Substitutions in a nanobody directed at an ABM domain-containing protein

The target was an ABM domain-containing protein from Oscillospiraceae: MLLLSVKYTARPGGGEKFVREITDSGILDAVRAEDGCISYDYYFSAESPDTVLLIEKWASPEQQEAHIQSAHMAELMNIKEKYILNTAVEKVVL

The starting nanobody, numbered sequentially along its chain, was: QVQLVESGGGLVQPGRSLRLSCAASGYTLSNNRVAWYRQAPGKQRELVASIEDLGYIYYADSVKGRFTISRDNGKNTVYLQMNSLKPEDTAVYYCNVNYNAYWGQGTQVTVSS

Co-folded model of the target and the binder:
């Protein structure tokens, strides 16, 4: 099982817009329906809505790699360009 | 402090190749997002290619199949290999690290028709 922690720092006022656009575009539903996606959830920091945490759980590293190469990753990248200033990623293989 | 220094630009004929380099100091490139942007005279800056933290590689449609972004973590350097250059590729090319955090000063690429 693969667990990913992705921390985004958004532009001021952009954290909620970032998550809303991902949800409204259908990307979130599409990722959650991918083979091997156990969970894919966004959270806001208690200290700032512009600090956004994404927790991903994948059944295998191979399934997460297939997700990275999917068409909706390109769309996600375009949304990140609008709102995101910084990312930090941590990865735990279980 | 953090510096990004681009090099490898120049004047070339259409169909030729150039390799751009971006050497980082004061900051470790490692797992951070790296990207190349370009800006032609009178146009807005556009994303050309990027490597995301997890290895997803993006190319703008106008450069797919011709340009290759790469990173050498041992040299703390990002590259853009530009093949089959066209006059439309004429621009100042900028190295970028970690989205909007760090930018280079730019290197000019001119493709003469």
């Amino acid at each position: 099982m693969l667990l990913l922690s992705v921390k985004y720092t958004a532009r001021p006022g952009g954290g909620e817009k970032f998550v809303r656009e991902i949800t409204d575009s259908g990307i979130l539903d599409a990722v959650r329906a991918e083979d091997g996606c156990i969970s894919y959830d966004y959270y806001f920091s208690a200290e700032s809505p512009d600090t956004v945490l994404l927790i991903e759980k994948w059944a295998s590293p191979e399934q997460q790699e297939a997700h990275i190469q999917s068409a909706h990753m390109a769309e996600l990248m375009n949304i990140k360009e609008k709102y995101i200033l910084n990312t930090a990623v941590e990865k735990v293989v279980l | 402090q953090v510096q990004l220094v681009e090099s490898g630009g120049g004047l070339v004929q259409p169909g030729r190749s150039l390799r751009l380099s971006c050497a980082a100091s004061g900051y470790t490139l490692s797992n951070n997002r790296v990207a190349w942007y370009r800006q032609a005279p009178g146009k807005q800056r556009e994303l050309v290619a990027s490597i995301e933290d997890l290895g997803y590689i993006y190319y703008a449609d106008s450069v797919k199949g011709r340009f290759t972004i790469s990173r050498d973590n041992g040299k703390n350097t990002v590259y853009l290999q530009m093949n089959s250059l066209k006059p439309e590729d004429t621009a100042v090319y900028y190295c970028n690290v970690n989205y909007n955090a760090y930018w280079g000063q730019g290197t000019q690429v001119t493709v003469s028709s």

All structures and binding outcomes here were predicted from models of the complex, and none was measured.

1. The first mutant combined L54->N in CDR2 with Y99->G and N100->D in CDR3. The starting design, which served as the baseline, had no reliable pose on the target, so the old residues had no assignable partners. The mutant was predicted to bind worse. It lacked a reliable pose too, leaving the loss without a structural explanation.

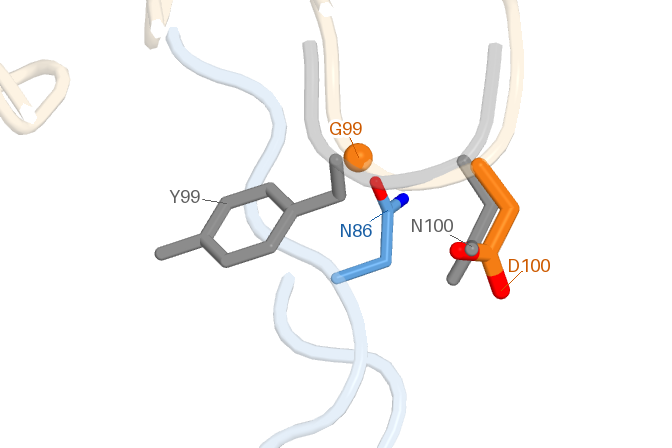
Y99->G and N100->D near target N86, with the old binder overlaid on the new pose; in the close-ups, old side chains are gray, new ones orange and target residues blue. Throughout, dashed lines are the polar contacts of just the one model drawn; some don't hold up in repeat predictions, and the text doesn't count them.

2. Y58->W enlarged an aromatic side chain in CDR2, again with no established contacts. It seemed from the prediction that this left affinity lower. The larger ring alone did not give the nanobody a well-defined binding position.

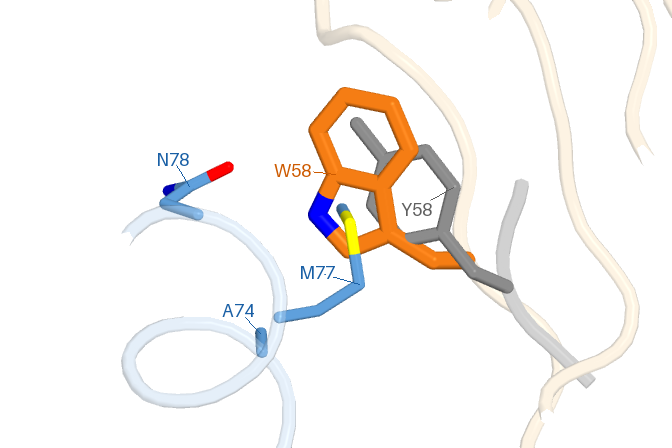
Y58->W with target A74, M77 and N78.

3. Y56->L exchanged another CDR2 tyrosine, its partners likewise unknown, for an aliphatic residue. Were it adopted, the target was expected to be held more weakly. The pose remained uncertain, and the starting design remained the baseline.

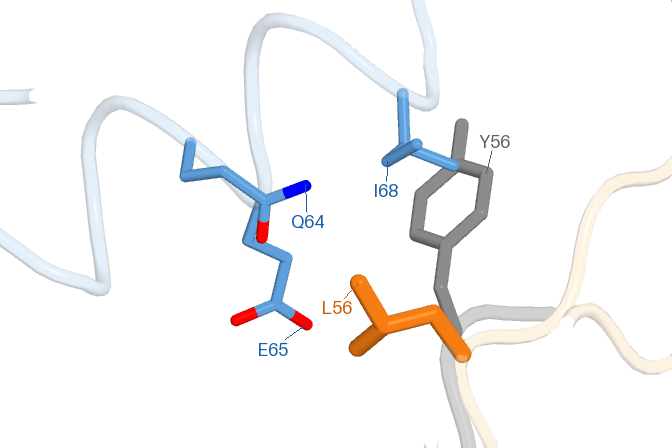
Y56->L near target Q64, E65 and I68, with the old binder overlaid on the new pose.

4. D53->E and Y58->W in CDR2 were joined by N100->K in CDR3, all at positions without defined contacts. In the computational screen, the combination was predicted to strengthen binding, and it became the baseline. A credible complex now emerged. Binder E53 formed a salt bridge with target K80, hydrogen-bonded to T87 and rested against T87 and V89. Binder W58 lay on the target's helical residues A74 and M77, while binder K100 packed against the strand residue L85 and shared a backbone hydrogen bond with it. The longer acid may have reached K80 more easily, but no single substitution could be credited, and Y58->W had been unfavorable alone.

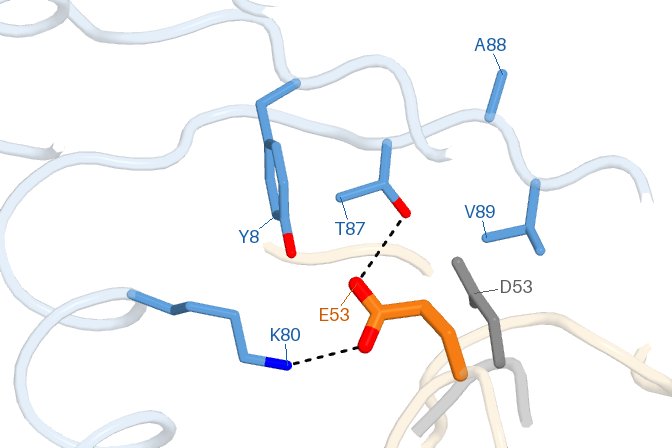
D53->E with target Y8, K80, T87, A88 and V89.

5. Y99->T shortened a CDR3 residue that hydrogen-bonded to target K80 and packed against K80, I84, L85, N86 and T87. Compared with the baseline, the mutant showed a large loss of predicted affinity. No dependable pose survived. Threonine retained a hydroxyl, but was presumably too small to span the helix and strand as the ring had done.

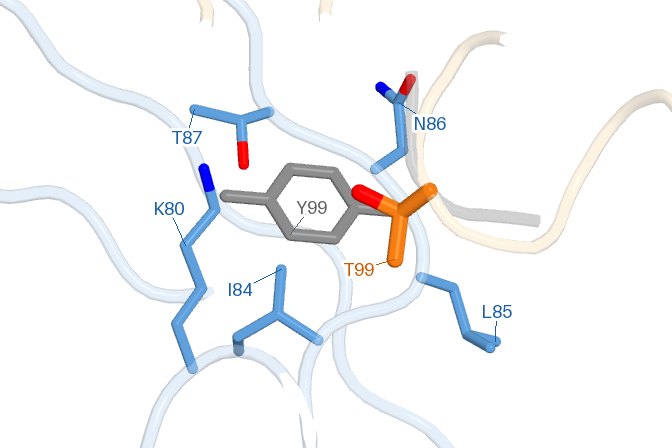
Y99->T with target K80, I84, L85, N86 and T87.

6. E53->Y, L54->G and Y56->F were made together in CDR2. Binder E53 had paired with target K80 and contacted T87 and V89, and binder L54 had leaned on I68. Binder Y56 had covered I68, M73 and A74, with a hydrogen bond to the A74 backbone. The mutant was classed by the prediction as strongly affinity-lowering. The model could no longer place it with confidence. A charge, a hydrophobic side chain and a hydroxyl had disappeared at once, and any of them might have mattered.

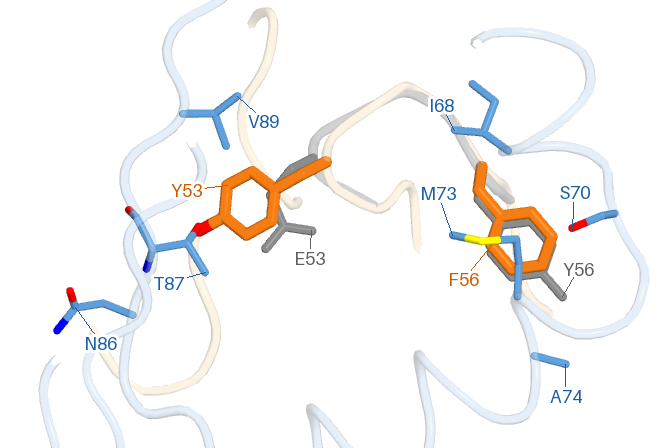
E53->Y and Y56->F, overlaid on the earlier design's pose, with target I68, M73, A74, T87 and V89.

7. S50->T added a methyl group to a CDR2 residue that only grazed target M77. The mutant was predicted to bind much better and was carried forward. T50 also made only marginal contact with M77, so the contacts did not account for the gain. The branched side chain may have steadied the nanobody's own structure beneath the binding surface.

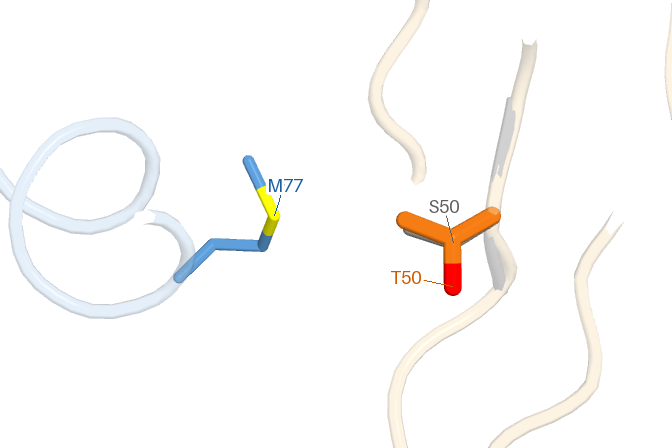
S50->T with target M77.

8. N32->L in CDR1 accompanied Y56->K and W58->F in CDR2. In this baseline, binder N32 brushed target T87, W58 rested on M77, and Y56 packed against M73, A74 and M77 while hydrogen-bonding to the A74 backbone. The modelled affinity appeared to end up far lower, and the pose became unreliable. A lysine facing a nonpolar helical patch was a plausible cause, although its effect could not be separated from those of the other substitutions.

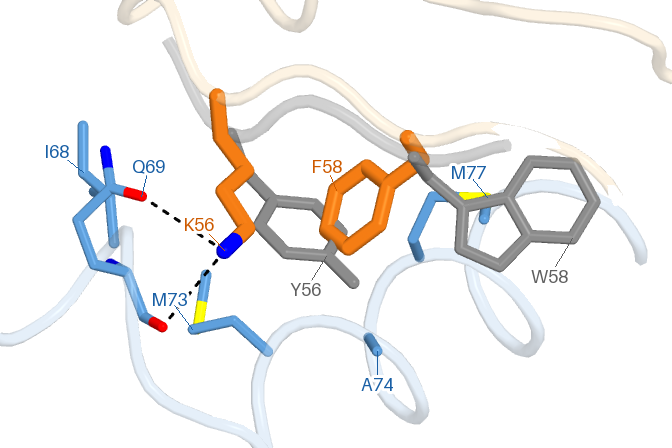
Y56->K and W58->F with target I68, Q69, M73, A74 and M77.

9. E52->D removed one methylene from a CDR2 acid that packed against target M77 and formed a salt bridge with K80. With this substitution, the target was expected to be held more tightly, and the mutant became the baseline. D52 kept the salt bridge but gave up the packing on M77. Meanwhile, binder Y99 lost its hydrogen bond to K80 and gained contact with target E81. The shorter acid may have secured the same charge pair with less flexibility, and with less intrusion on the nonpolar methionine.

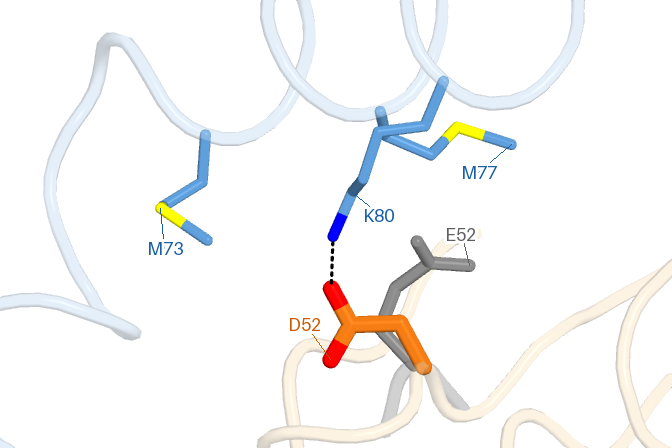
E52->D with target M73, M77 and K80.

10. R33->G deleted a CDR1 side chain that formed a salt bridge with target E81. The screen predicted that this would greatly weaken binding. The nanobody no longer had a trustworthy pose. The charge pair was probably an important anchor, though glycine could also have loosened the CDR1 backbone.

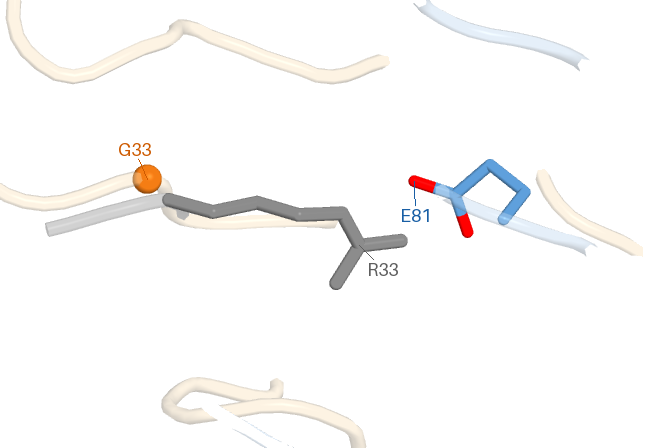
R33->G, overlaid on the earlier design's pose, with target E81.

11. The next mutant carried D52->E, L54->Y and K100->N. Binder D52 had paired with target K80, and binder L54 had lightly touched target L4, V6, E56, Q64, I68 and V89. Binder K100 had packed and backbone-bonded to L85, close to the like charge of target R11. Relative to the baseline, computed affinity fell sharply, although many contacts were gained. Binder E52 kept the salt bridge and regained M77, while Y54 packed against L4, V6 and I68 and hydrogen-bonded to target E56. Binder N98 added a hydrogen bond to N86, and Y99 traded its E81 contact for a hydrogen bond to K80. N100, however, lost the backbone bond and merely skimmed R11, I84 and L85. A weaker hold on the strand may have contributed, as may the return to the less favored glutamate.

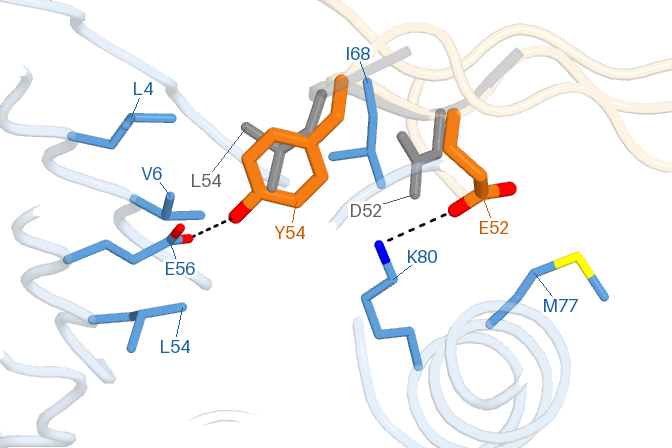
L54->Y and D52->E in the binder, with target L4, V6, L54, E56, I68, M77 and K80.

12. R33->N, G55->Q and Y99->V altered all three CDRs. Binder R33 had paired with target E81, G55 had just reached I68, and Y99 had lain across K80, E81 and I84 through T87. The prediction marked the mutant as strongly affinity-lowering, and no clear pose was found. This agreed with the earlier single substitutions at positions 33 and 99, but revealed little about G55->Q itself.

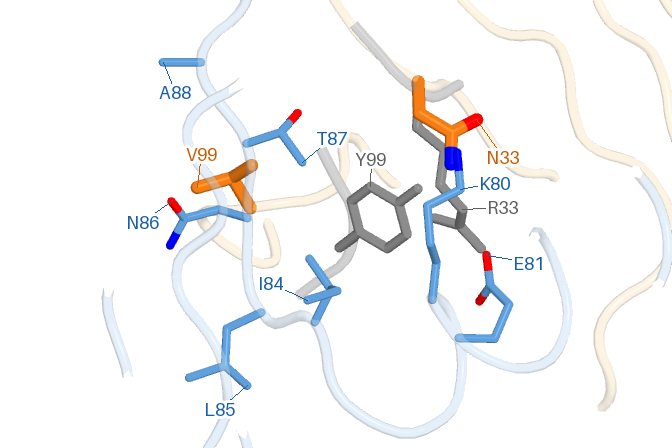
Y99->V and R33->N, overlaid on the earlier design's pose, with target K80, E81 and I84 through A88.

13. N31->I, D52->W and N98->Y replaced small polar residues with larger, more hydrophobic ones. Binder N31, in CDR1, had packed against target V89 and hydrogen-bonded to K91, and D52 had paired with K80. Binder N98, in CDR3, had rested on N86 and hydrogen-bonded to both the backbone and side chain of T87. The mutant probably bound far worse, according to the model, which could not settle on a pose. The added bulk seemed a poor substitute for this polar network, though the individual costs were unknown.

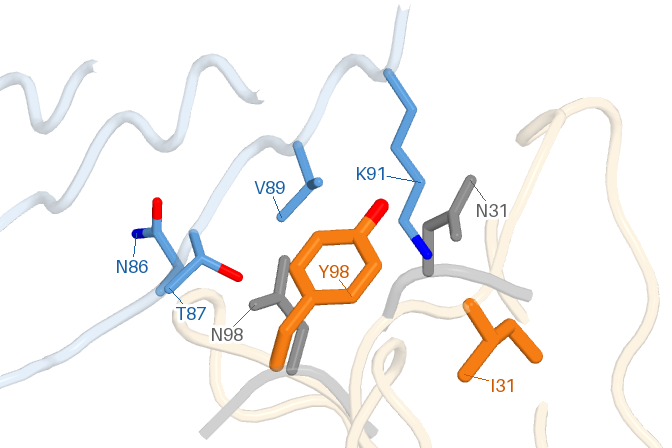
N98->Y and N31->I, overlaid on the earlier design's pose, with target N86, T87, V89 and K91.

14. D52->W, E53->I and L54->Q changed consecutive CDR2 residues. Both acids had formed salt bridges with target K80, E53 had also packed against V89, and L54 had made only glancing contacts. It seemed that predicted affinity was left much lower. No convincing complex was obtained, perhaps because K80 had been deprived of both acidic partners.

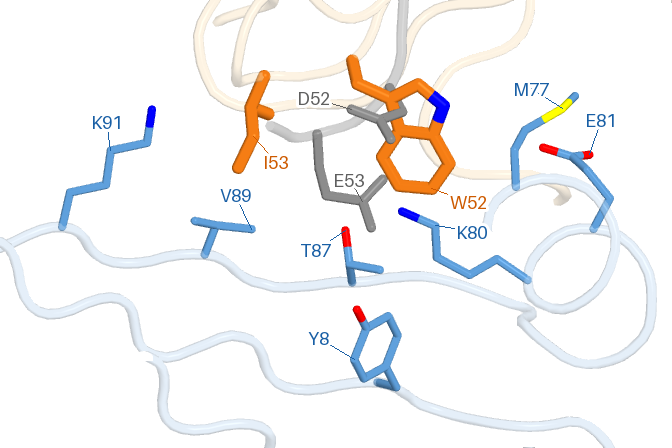
D52->W and E53->I, overlaid on the earlier design's pose, with target Y8, M77, K80, E81, T87, V89 and K91.

15. L54->F placed a ring where the binder's leucine had loosely approached target L4, V6, E56, Q64, I68 and V89. Had it been adopted, the model indicated, the target would have been held more weakly. F54 packed against L4, V6, I68 and V89, so the contacts offered no evident reason for the loss. As with tyrosine in mutant 11, fuller packing here brought no predicted benefit, possibly because a rigid ring strained the fit nearby.

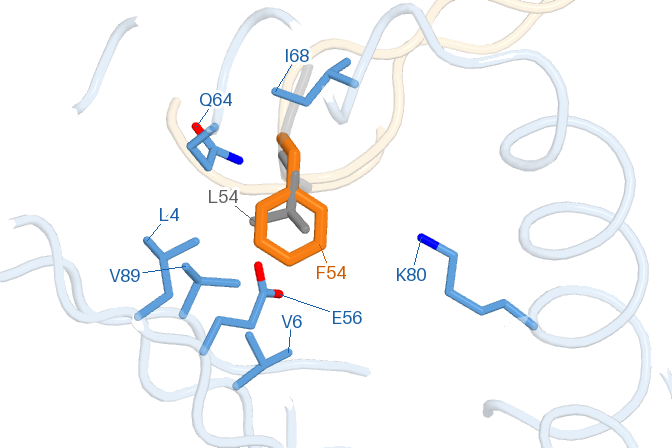
L54->F with target L4, V6, E56, Q64, I68, K80 and V89.

16. Y99->F removed only the hydroxyl from the CDR3 ring that packed against target K80, E81 and I84 through T87. In the screen, this was predicted to weaken binding severely, and the pose became indeterminate. Y99 had no hydrogen bond to the target in this baseline, so its contacts did not readily explain the result. Its bond to K80 in related models hinted that the site favored a polar tip as well as a ring.

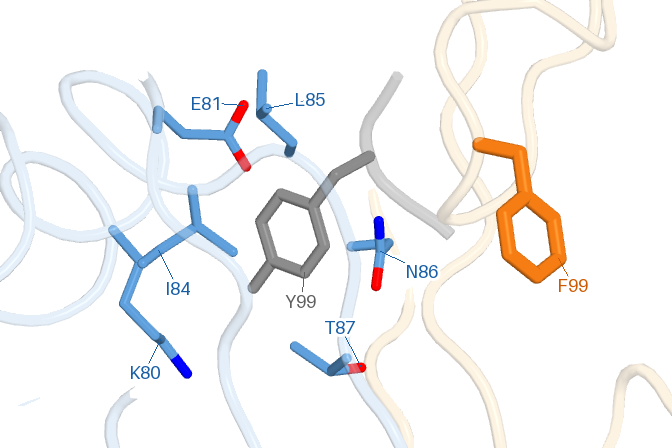
Y99->F, overlaid on the earlier design's pose, with target K80, E81 and I84 through T87.

17. Y56->I put a branched aliphatic residue in place of the CDR2 ring lying on target M73, A74 and M77. Against the baseline, the mutant showed a large drop in computed affinity. I56 packed against I68, M73 and M77 but lost A74, and binder D52 came into contact with M77. Hydrophobicity alone appeared insufficient, and the broad face of tyrosine may have fitted the helical surface better.

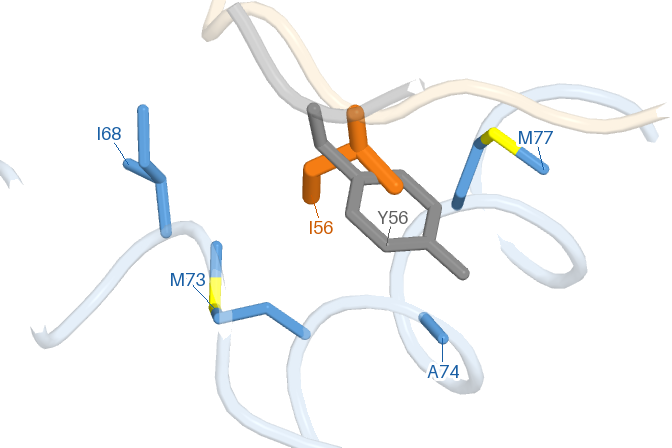
Y56->I with target I68, M73, A74 and M77.

18. E53->Q neutralized, with little change in size, the CDR2 residue that paired with target K80 and packed against V89. The mutant was rated strongly affinity-lowering in the prediction and had no reliable pose. This pointed to the negative charge as important. Since the starting design had carried aspartate here without a defined pose, reach may have mattered too.

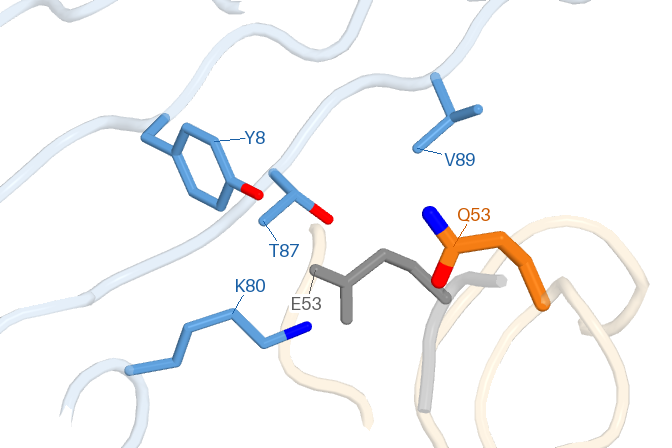
E53->Q, overlaid on the earlier design's pose, with target Y8, K80, T87 and V89.

19. D52->E, W58->Y and K100->N restored three starting residues. Binder D52 had paired with target K80, W58 had rested on M77, and K100 had packed and backbone-bonded to L85 near R11. The mutant was predicted to bind worse. Y58 and N100 preserved the contacts with M77 and L85, and the like-charge encounter with R11 vanished. E52 kept its salt bridge and touched M77, but now lay near the negative charge of target E81. Binder Y37 gained a hydrogen bond to E81, and binder L47 and L54 packed against M77 and L4, respectively, while Y99 lost its packing on K80 and E81. Repulsion at E52 and poorer seating of Y99 might have outweighed the gains, though the substitutions could not be judged separately.

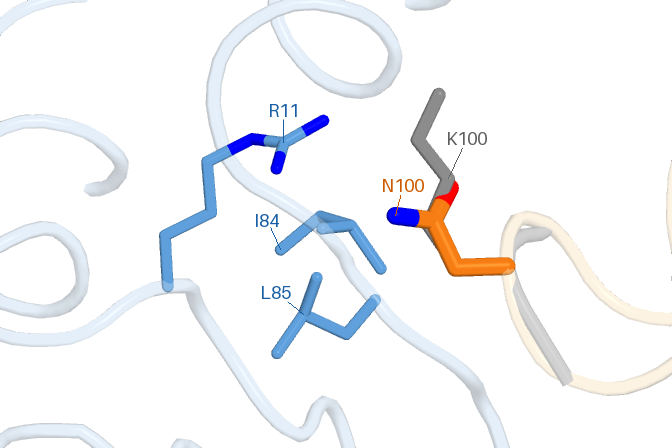
K100->N with target R11, I84 and L85.

The best design overall was mutant 9, which carried S50->T, E52->D, D53->E, Y58->W and N100->K. It had a confidently modelled interface and was predicted to bind far better than the starting nanobody. Its sequence was: QVQLVESGGGLVQPGRSLRLSCAASGYTLSNNRVAWYRQAPGKQRELVATIDELGYIWYADSVKGRFTISRDNGKNTVYLQMNSLKPEDTAVYYCNVNYKAYWGQGTQVTVSS

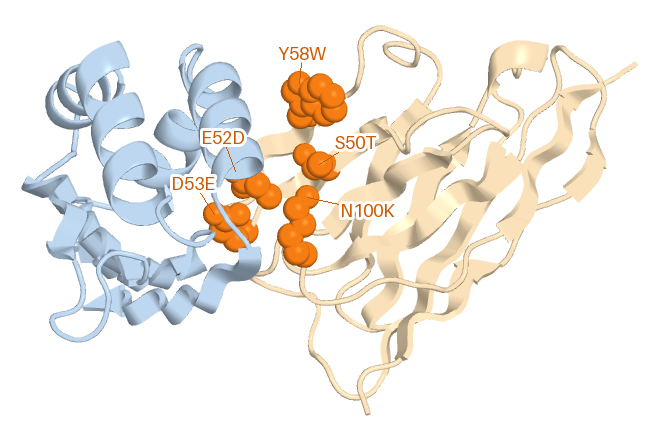
The final complex, with the target in pale blue, the binder in pale orange and side chains that differ from the start as orange spheres.

The predictions favored a binder that matched the charges on the target's helix: a short acid at binder position 52 and a longer one at 53 for target K80, and arginine at 33 for E81. Over the nonpolar patch of target M73, A74 and M77, they favored tyrosine at 56 and threonine at 50, with tryptophan at 58 supported only in combination. Along the target's strand, tyrosine at 99 bridged to the helix, asparagines at 31 and 98 supplied hydrogen bonds to K91 and T87, and the backbone of K100 bonded to L85, although these last three side chains were never changed alone. The changes to avoid were neutralizing E53, removing R33, replacing Y56 with an aliphatic residue, taking the ring or hydroxyl from Y99, and putting an aromatic residue at 54, where extra contacts did not yield higher predicted affinity.